The target is a bacterial (2Fe-2S)-binding protein. Its site consists mostly of loops carrying both basic and acidic side chains, bordered by a polar stretch of helix.

Target sequence: MPKLTVQDIGTVDVESGTRLVTALKEHGGDPLHRCGGNARCTTCRVEFISGEPEKITQAEQDKLESQGNMGKFRLSCQCLVEDDMHVKVLMPFADSGLDDPGPKLEDQITPQAVWITK

The starting design is a 75-residue minibinder: NHMTKSQILDEFSENANRLEKEMIASGVSPKIVSQFDKLVSKDMDKLMANITEELYKKLLSEIRAFADEEIKKVQ

Computed backbone of the complex, before any changes:
């Protein structure tokens, strides 16, 4: 099973193919996801310390490019845990002052993933 | 009748998702649905920068008008 290390929280075993935002939510990182995990915001942003995947969804690339943020962080709602990863949650719910982290997340990537290589 | 910041953001996102599903179910083309998604994405950036009921109502009206007009065109 891939190991997910969440900076300042710990390391857990995660089933391969788990949506990264879901794994973070379950294992204590709990990022904001204000758009509901649809790549329409960037509140689920993470920094990869190691293990950043080569692939990216078209939706993630489009959103990051529209803001000038390609290369600065990734959207955890658009990533899968398929290998060992070390990430830092950049906008955790606990630090937000908001009442909830965002609308319900689907188990699979939404919108339907169109994978590309960045 | 005051919405919290979380309610403003959640309701905008949920309404956008609902409108997108309605457009798809109505037969609006993938290209137009993609244009809608880009509009929502830009409006989400605006709303995140200024989380107020006034802006929420304006942006919701904008995306609703887009969806309603495009649905009307295919019916």
């Amino acid at each position: 099973m891939p190991k997910l290390t969440v900076q300042d929280i710990g390391t857990v075993d995660v089933e391969s193919g788990t949506r990264l935002v879901t794994a973070l939510k379950e294992h204590g990182g709990d990022p904001l996801h204000r758009c509901g995990g649809n790549a329409r915001c960037t509140t689920c942003r993470v920094e990869f310390i190691s293990g950043e995947p080569e692939k990216i969804t078209q939706a993630e690339q489009d959103k990051l490019e529209s803001q000038g943020n390609m290369g600065k962080f990734r959207l955890s709602c658009q990533c899968l845990v398929e290998d060992d990863m070390h990430v830092k949650v950049l906008m955790p719910f606990a630090d937000s002052g908001l009442d909830d982290p965002g609308p319900k997340l689907e188990d699979q990537i939404t919108p339907q993933a169109v994978w590309i290589t960045k | 009748n005051h919405m919290t910041k979380s309610q403003i953001l959640d309701e905008f996102s949920e309404n956008a998702n609902r409108l997108e599903k309605e457009m798809i179910a109505s037969g609006v083309s993938p290209k137009i649905v993609s244009q809608f998604d880009k509009l929502v994405s830009k409006d989400m950036d605006k709303l995140m920068a200024n989380i107020t009921e006034e802006l929420y109502k304006k942006l919701l009206s904008e995306i609703r008008a887009f969806a309603d007009e495009e649905i009307k065109k295919v019916q």

All structures and binding effects here are computed, and would need experiments to confirm them. Each mutant is made from the template, meaning the best design so far. Replaced residues always belong to the binder, and the partners they touch belong to the target.

## Mutant 1

Binder Asp10 pairs with target Arg34, touches Pro103 and lies near Asp100, while binder Asp45 bonds to Lys63 and Gln67. Does changing aspartates 10 and 45 to glutamate help, hurt or make no difference?

It is predicted to hurt badly. No reliable bound arrangement emerges, so contacts cannot explain the result. Since both charges are preserved, the added length may be responsible.

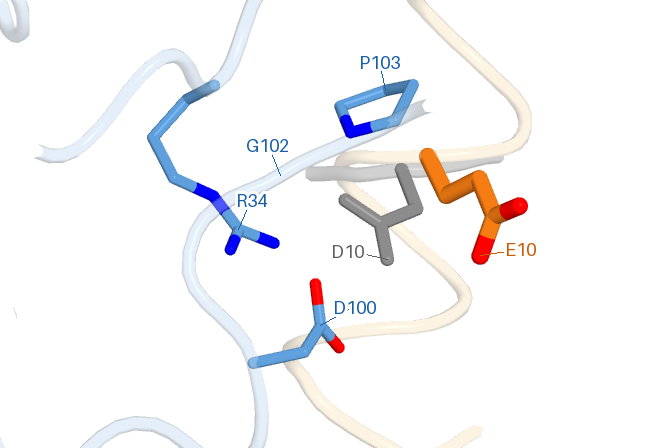
Aspartate 10 to glutamate, with the old side chain gray, the new one orange, and target Arg34, Asp100 and Pro103 blue. These views use one predicted model apiece and draw its polar contacts as dashes; only those that persist from model to model count as bonds in the text.

## Mutant 2

Binder Ser34 has no lasting partner, and binder Asp37 forms a salt bridge with target Arg40. Would serine 34 to arginine, with aspartate 37 to serine, compromise the hold?

Unlikely; the predicted hold tightens. The binder's new Arg34 lies against target Gln58 and pairs with Asp62, while Ser37 hydrogen-bonds to Arg40. The added grip on the target's helix plausibly outweighs the lost salt bridge. This mutant becomes the template.

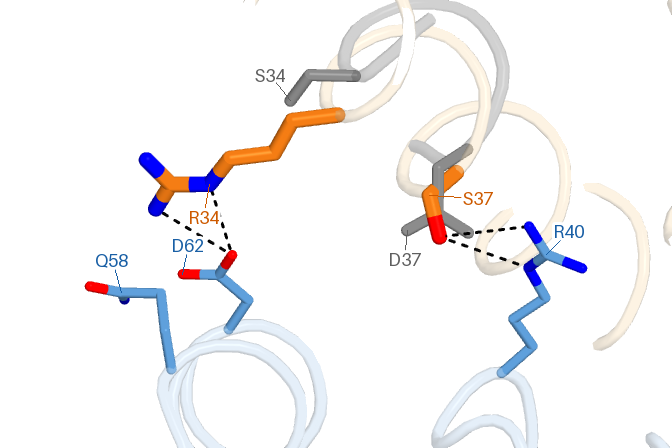
Serine 34 to arginine and aspartate 37 to serine, with target Arg40, Gln58 and Asp62.

## Mutant 3

Binder Ser6 hydrogen-bonds to target Arg34 and Asp99, and binder Glu14 rests on Pro103. With serine 6 to lysine and glutamate 14 to valine, does the binder hold as well?

No, its modelled hold is much weaker. Lys6 pairs with target Asp100 but loses serine's hydrogen bonds, and Val14 only grazes Pro103. Contacts with target Arg34 and Arg40 also disappear elsewhere, suggesting that the binder sits less snugly.

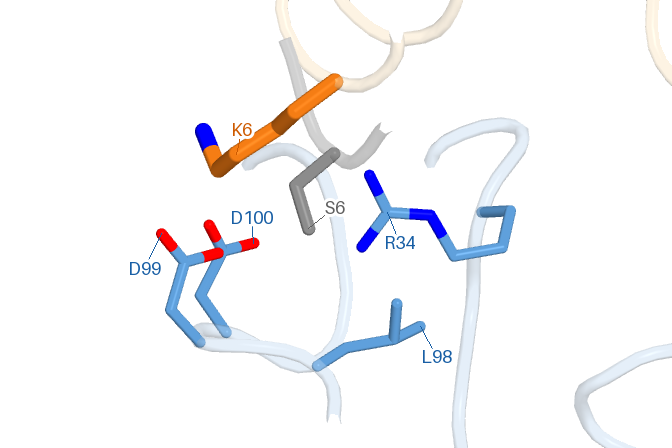
Serine 6 to lysine, with target Arg34, Asp99 and Asp100.

## Mutant 4

Binder Asp10 pairs with target Arg34 near Asp100, and binder Val40 leans on Arg40. How would you rate aspartate 10 to asparagine with valine 40 to alanine: helpful, harmful or neutral?

Helpful, by prediction. Asn10 hydrogen-bonds to both target Arg34 and Asp100, while Ala40 hardly reaches Arg40. A neutral amide probably suits this spot because it bonds to either charge without repelling the other. Both replacements enter the template.

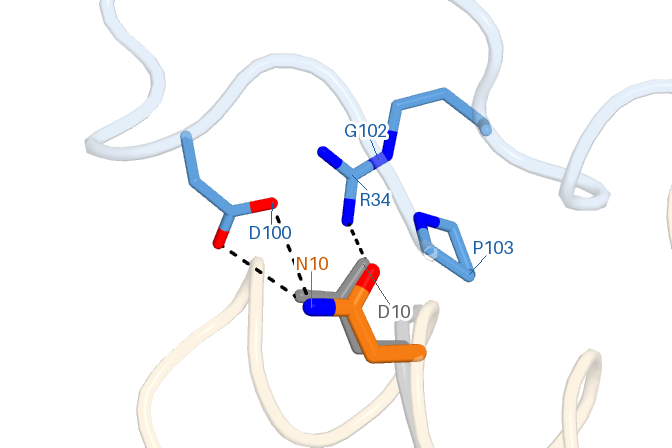
Aspartate 10 to asparagine, with target Arg34, Asp100 and Pro103.

## Mutant 5

Binder Glu20 pairs with target Arg40, and binder Asp45 bonds to Lys63 and Gln67. Would glutamate 20 to tyrosine, with aspartate 45 to leucine, compromise the hold?

Yes, severely, according to the prediction. There is no trustworthy complex to inspect, but removing the acidic partners of two positive residues is a plausible cause.

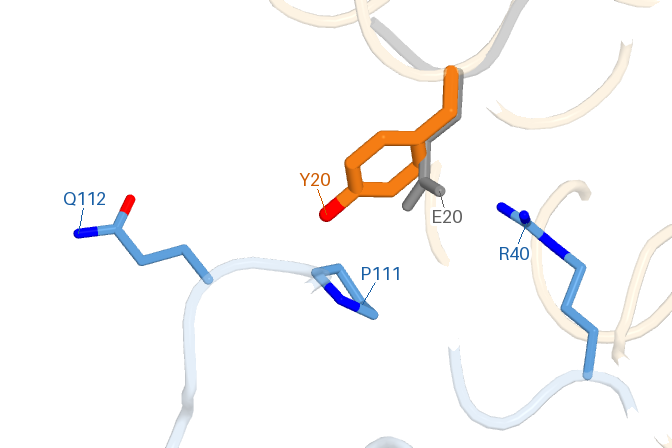
Glutamate 20 to tyrosine, overlaid on the template's pose, with target Arg40 and Pro111.

## Mutant 6

Binder Thr4 brushes target Asp99, and binder Met48 contacts Thr43. After threonine 4 to tyrosine and methionine 48 to leucine, does the binder hold as well?

Yes, about as well in the model. Tyr4 finds no stable partner, and Leu48 settles against target Arg34, perhaps trading one modest contact for another. The template stays unchanged.

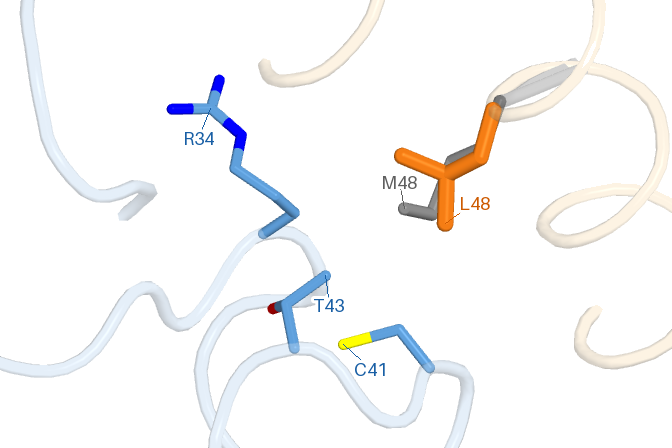
Methionine 48 to leucine, with target Arg34, Cys41 and Thr43.

## Mutant 7

Binder Asn17 hydrogen-bonds to target Cys35, Asn38 and Arg40, while binder Ser41 touches Arg40 and bonds to Lys63. Is asparagine 17 to valine, with serine 41 to aspartate, helpful, harmful or neutral?

Very harmful to predicted binding. Asp41 gains a salt bridge to target Arg40 but loses Lys63, and Val17 has no side-chain group for hydrogen bonding. The new charge pair apparently cannot replace that network.

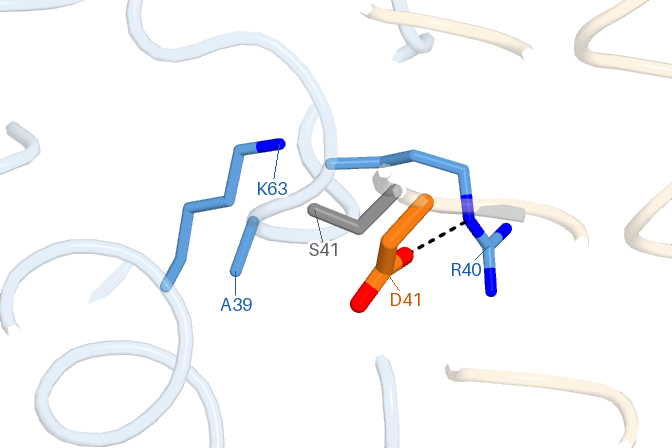
Serine 41 to aspartate, with target Ala39, Arg40 and Lys63.

## Mutant 8

Binder Ser13 touches target Cys35 and bonds to the backbone of target Arg34, while binder Ser37 bonds to Arg40. Would changing serines 13 and 37 to aspartate compromise the hold?

Yes, the computed hold weakens greatly. Asp13 pairs with target Arg40, but binder Glu20 loses that partner and Asp37 merely skims Pro111. The added acids may disturb the arrangement around Arg40.

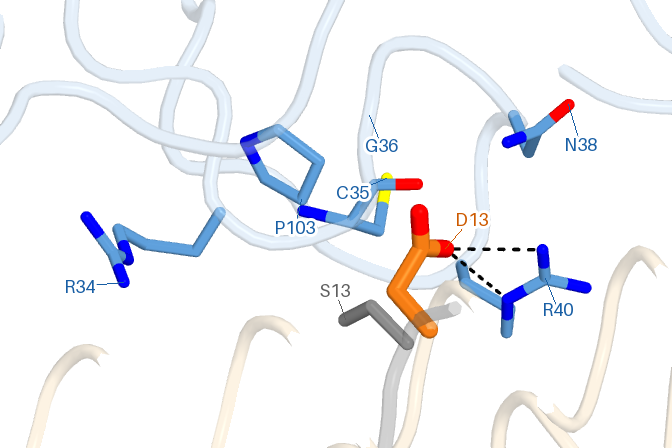
Serine 13 to aspartate, with target Arg34, Cys35, Arg40 and Pro103.

## Mutant 9

Binder Glu14 touches target Pro103, binder Arg34 meets Gln58 and Asp62, and binder Ser37 bonds to Arg40. With glutamate 14 to serine, arginine 34 to histidine and serine 37 to glycine, is the hold as good?

No, it is predicted to be far poorer. His34 offers only a hydrogen bond to target Asp62, and Ser14 and Gly37 scarcely reach the old partners. Any of these shortened side chains could contribute.

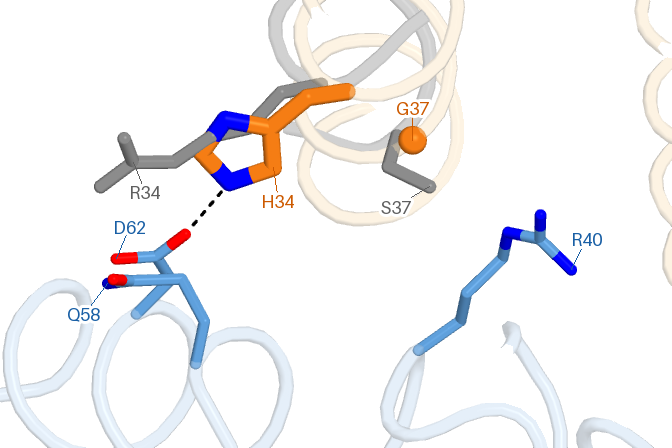
Arginine 34 to histidine and serine 37 to glycine, with target Arg40, Gln58 and Asp62.

## Mutant 10

Binder Glu20 pairs with target Arg40, and binder Lys38 lies against Asp62. Does glutamate 20 to arginine, with lysine 38 to arginine, help, hurt or change nothing?

It hurts modelled binding. Arg38 gains a salt bridge to target Asp62, and Arg20 reaches Asn38 and Pro111. However, Arg20 also puts positive charge beside target Arg40, which probably outweighs those gains.

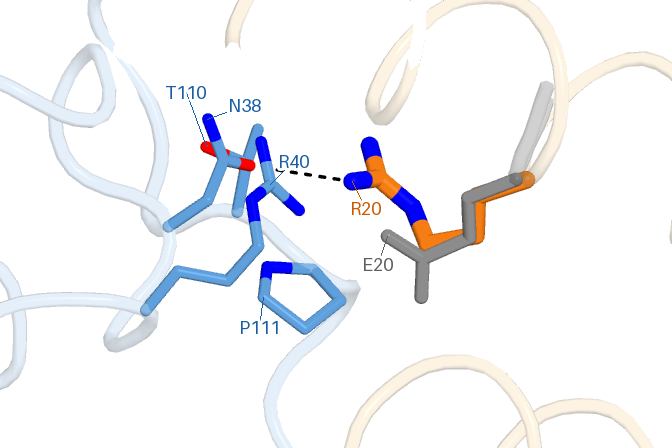
Glutamate 20 to arginine, with target Asn38, Arg40 and Pro111.

## Mutant 11

Binder Ser13 contacts target Arg34 and Cys35, and binder Ser37 bonds to Arg40. Does the mutant with serine 13 to asparagine and serine 37 to aspartate hold as well?

No, it is expected to hold much less well. Asn13 keeps serine's contacts and adds a bond to target Arg40, but Asp37 lets go of Arg40 and binder Asn10 loses its bond to Asp100. Bulk at 13 or charge at 37 could be responsible.

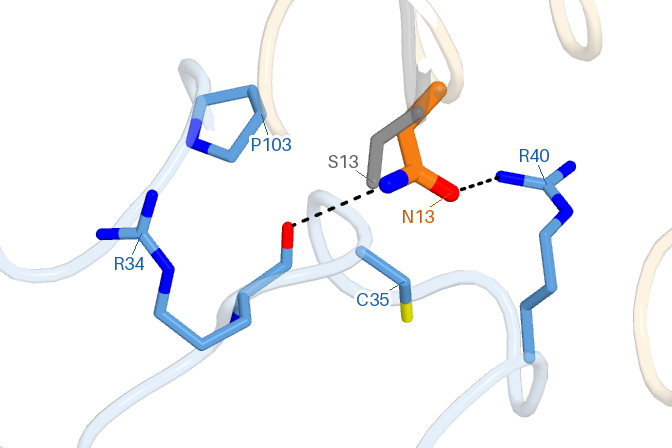
Serine 13 to asparagine, with target Arg34, Cys35 and Arg40.

## Mutant 12

Binder Thr4 grazes target Asp99, Leu9 rests on target Arg34, and Ser41 meets target Arg40 and Lys63. Would threonine 4 to tyrosine, leucine 9 to glutamine and serine 41 to aspartate compromise the hold?

Yes, a weaker hold is predicted. Tyr4 lacks a partner, Gln9 bonds to target Arg34, and Asp41 pairs with target Arg40. The cost may lie in losing leucine's packing, serine's side-chain bond to Lys63, or binder Asn17's bond to Asn38.

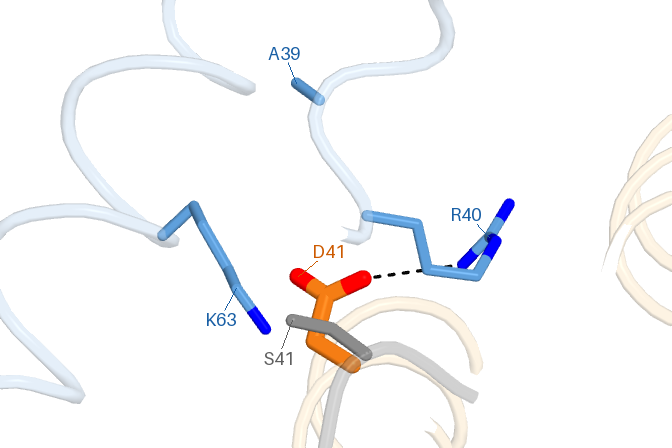
Serine 41 to aspartate, beside target Arg40 and Lys63.

## Mutant 13

Binder Ser13 contacts target Arg34 and Cys35, Glu20 pairs with target Arg40, and Ile24 has no regular partner. How would you rate serine 13 to alanine, glutamate 20 to aspartate and isoleucine 24 to valine: helpful, harmful or neutral?

Helpful, as computed. Ala13 gives up a hydrogen bond but stays against target Cys35, Asp20 keeps the salt bridge, and Val24 remains off the interface. No new contact explains the gain, though smaller side chains may fit more comfortably. All three replacements join the template.

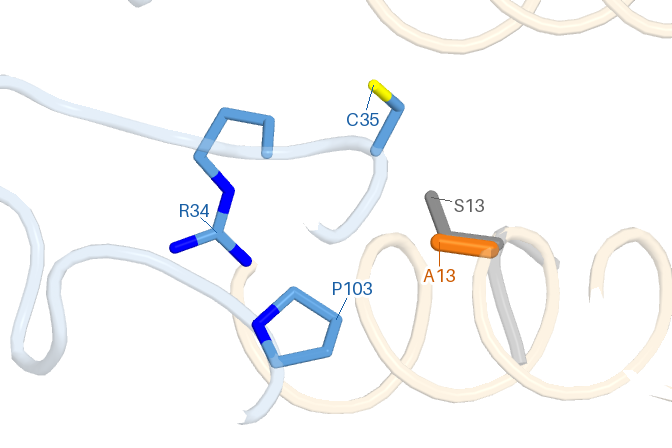
Serine 13 to alanine, with target Arg34, Cys35 and Pro103.

## Mutant 14

Binder Ala16 brushes target Arg40, Lys21 pairs with target Glu106, and binder Arg34 meets Gln58 and Asp62. After alanine 16 to glutamine, lysine 21 to tyrosine and arginine 34 to histidine, is the hold as good?

No, the predicted hold is much worse. Gln16 adds little, Tyr21 has no consistent contact, and His34 hardly reaches target Asp62. Losing both salt bridges is the likely reason.

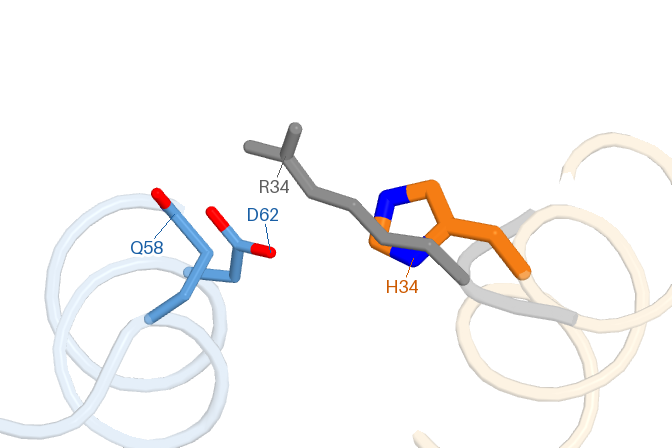
Arginine 34 to histidine, with target Gln58 and Asp62.

## Mutant 15

Binder Ala13 sits against target Cys35, and binder Phe36 skims Arg40. Would alanine 13 to valine, with phenylalanine 36 to valine, compromise the hold?

Yes, heavily in the model. Val13 still touches target Cys35, but its neighbours lose contacts with Pro103 and the Cys35 backbone, and Val36 has no steady partner. Branching at 13 may crowd the loop, or removing phenylalanine may unsettle the binder's own fold.

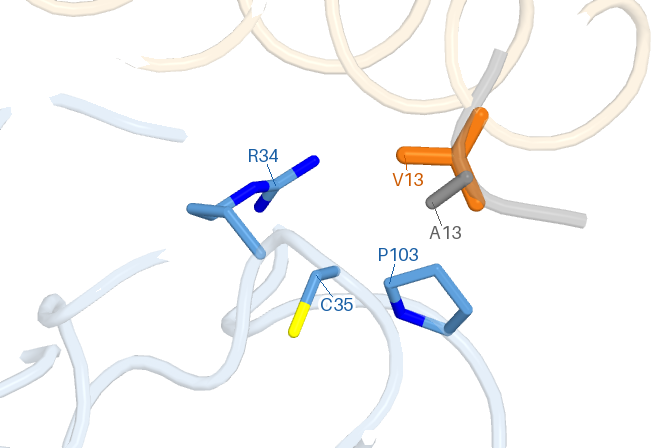
Alanine 13 to valine, with target Arg34, Cys35 and Pro103.

## Mutant 16

Binder Asp20 and Lys21 pair with target Arg40 and Glu106, respectively. Is aspartate 20 to isoleucine, with lysine 21 to threonine, helpful, harmful or neutral?

Very harmful, by prediction. Both salt bridges vanish, and binder Asn17 and Ser37 lose hydrogen bonds too. The charged residues probably steady this part of the interface.

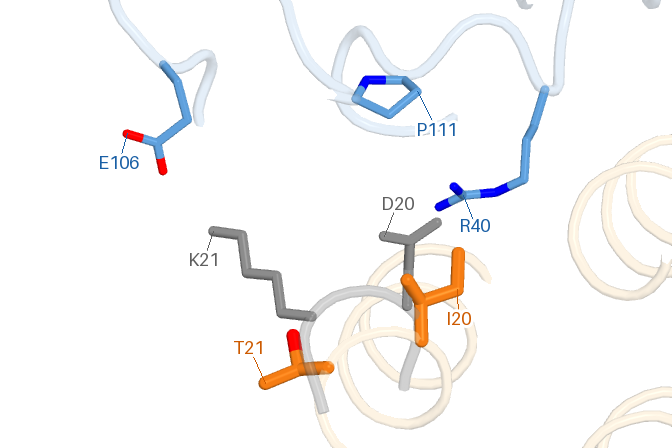
Aspartate 20 to isoleucine and lysine 21 to threonine, with target Arg40 and Glu106.

## Mutant 17

Binder Asn10 contacts target Arg34, Asp100 and Pro103, while binder Arg34 meets Gln58 and Asp62. Would asparagine 10 to serine, with arginine 34 to serine, compromise the hold?

Yes, the expected hold weakens. Ser10 keeps only the bond to target Arg34, and Ser34 makes no lasting contact. Serine seems too short to span the partners at either position.

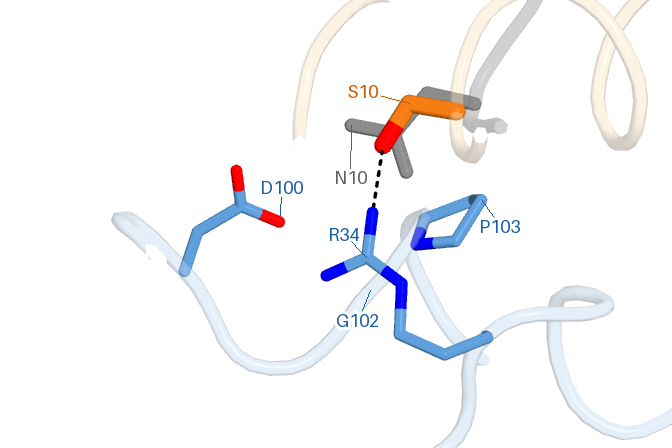
Asparagine 10 to serine, with target Arg34, Asp100 and Pro103.

## What the target wants

The best design is mutant 13, which also inherits the replacements of mutants 2 and 4 and is predicted to bind far better than the start.

Final sequence: NHMTKSQILNEFAENANRLDKEMVASGVSPKIVRQFSKLASKDMDKLMANITEELYKKLLSEIRAFADEEIKKVQ

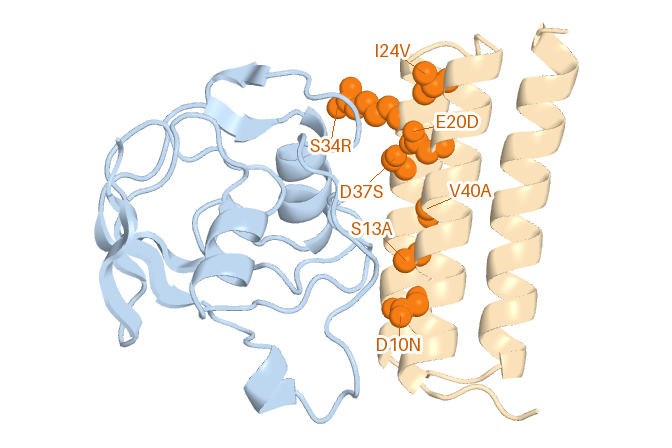
The final complex, with the target pale blue, the binder pale orange and side chains that differ from the start as orange spheres.

Because replacements come in groups, preferences at single positions are inferences. On the binder's first helix, the predictions favor Ser6 beside target Asp99, a neutral amide at 10 between target Arg34 and Asp100, and a small residue at 13 against Cys35. They also favor keeping Asn17's hydrogen bonds, an acid at 20 for target Arg40, and Lys21 for target Glu106.

On the second helix, they favor arginine at 34 for target Asp62, serines at 37 and 41 for target Arg40 and Lys63, and Asp45 for target Lys63 and Gln67. Binder Leu9 and the untested Met44 supply nonpolar packing against target Arg34.

The predictions argue against bulk at binder position 13, a positive or uncharged residue at 20, and extra acids at 13, 37 or 41. More generally, they disfavor gaining a salt bridge at the expense of several existing contacts.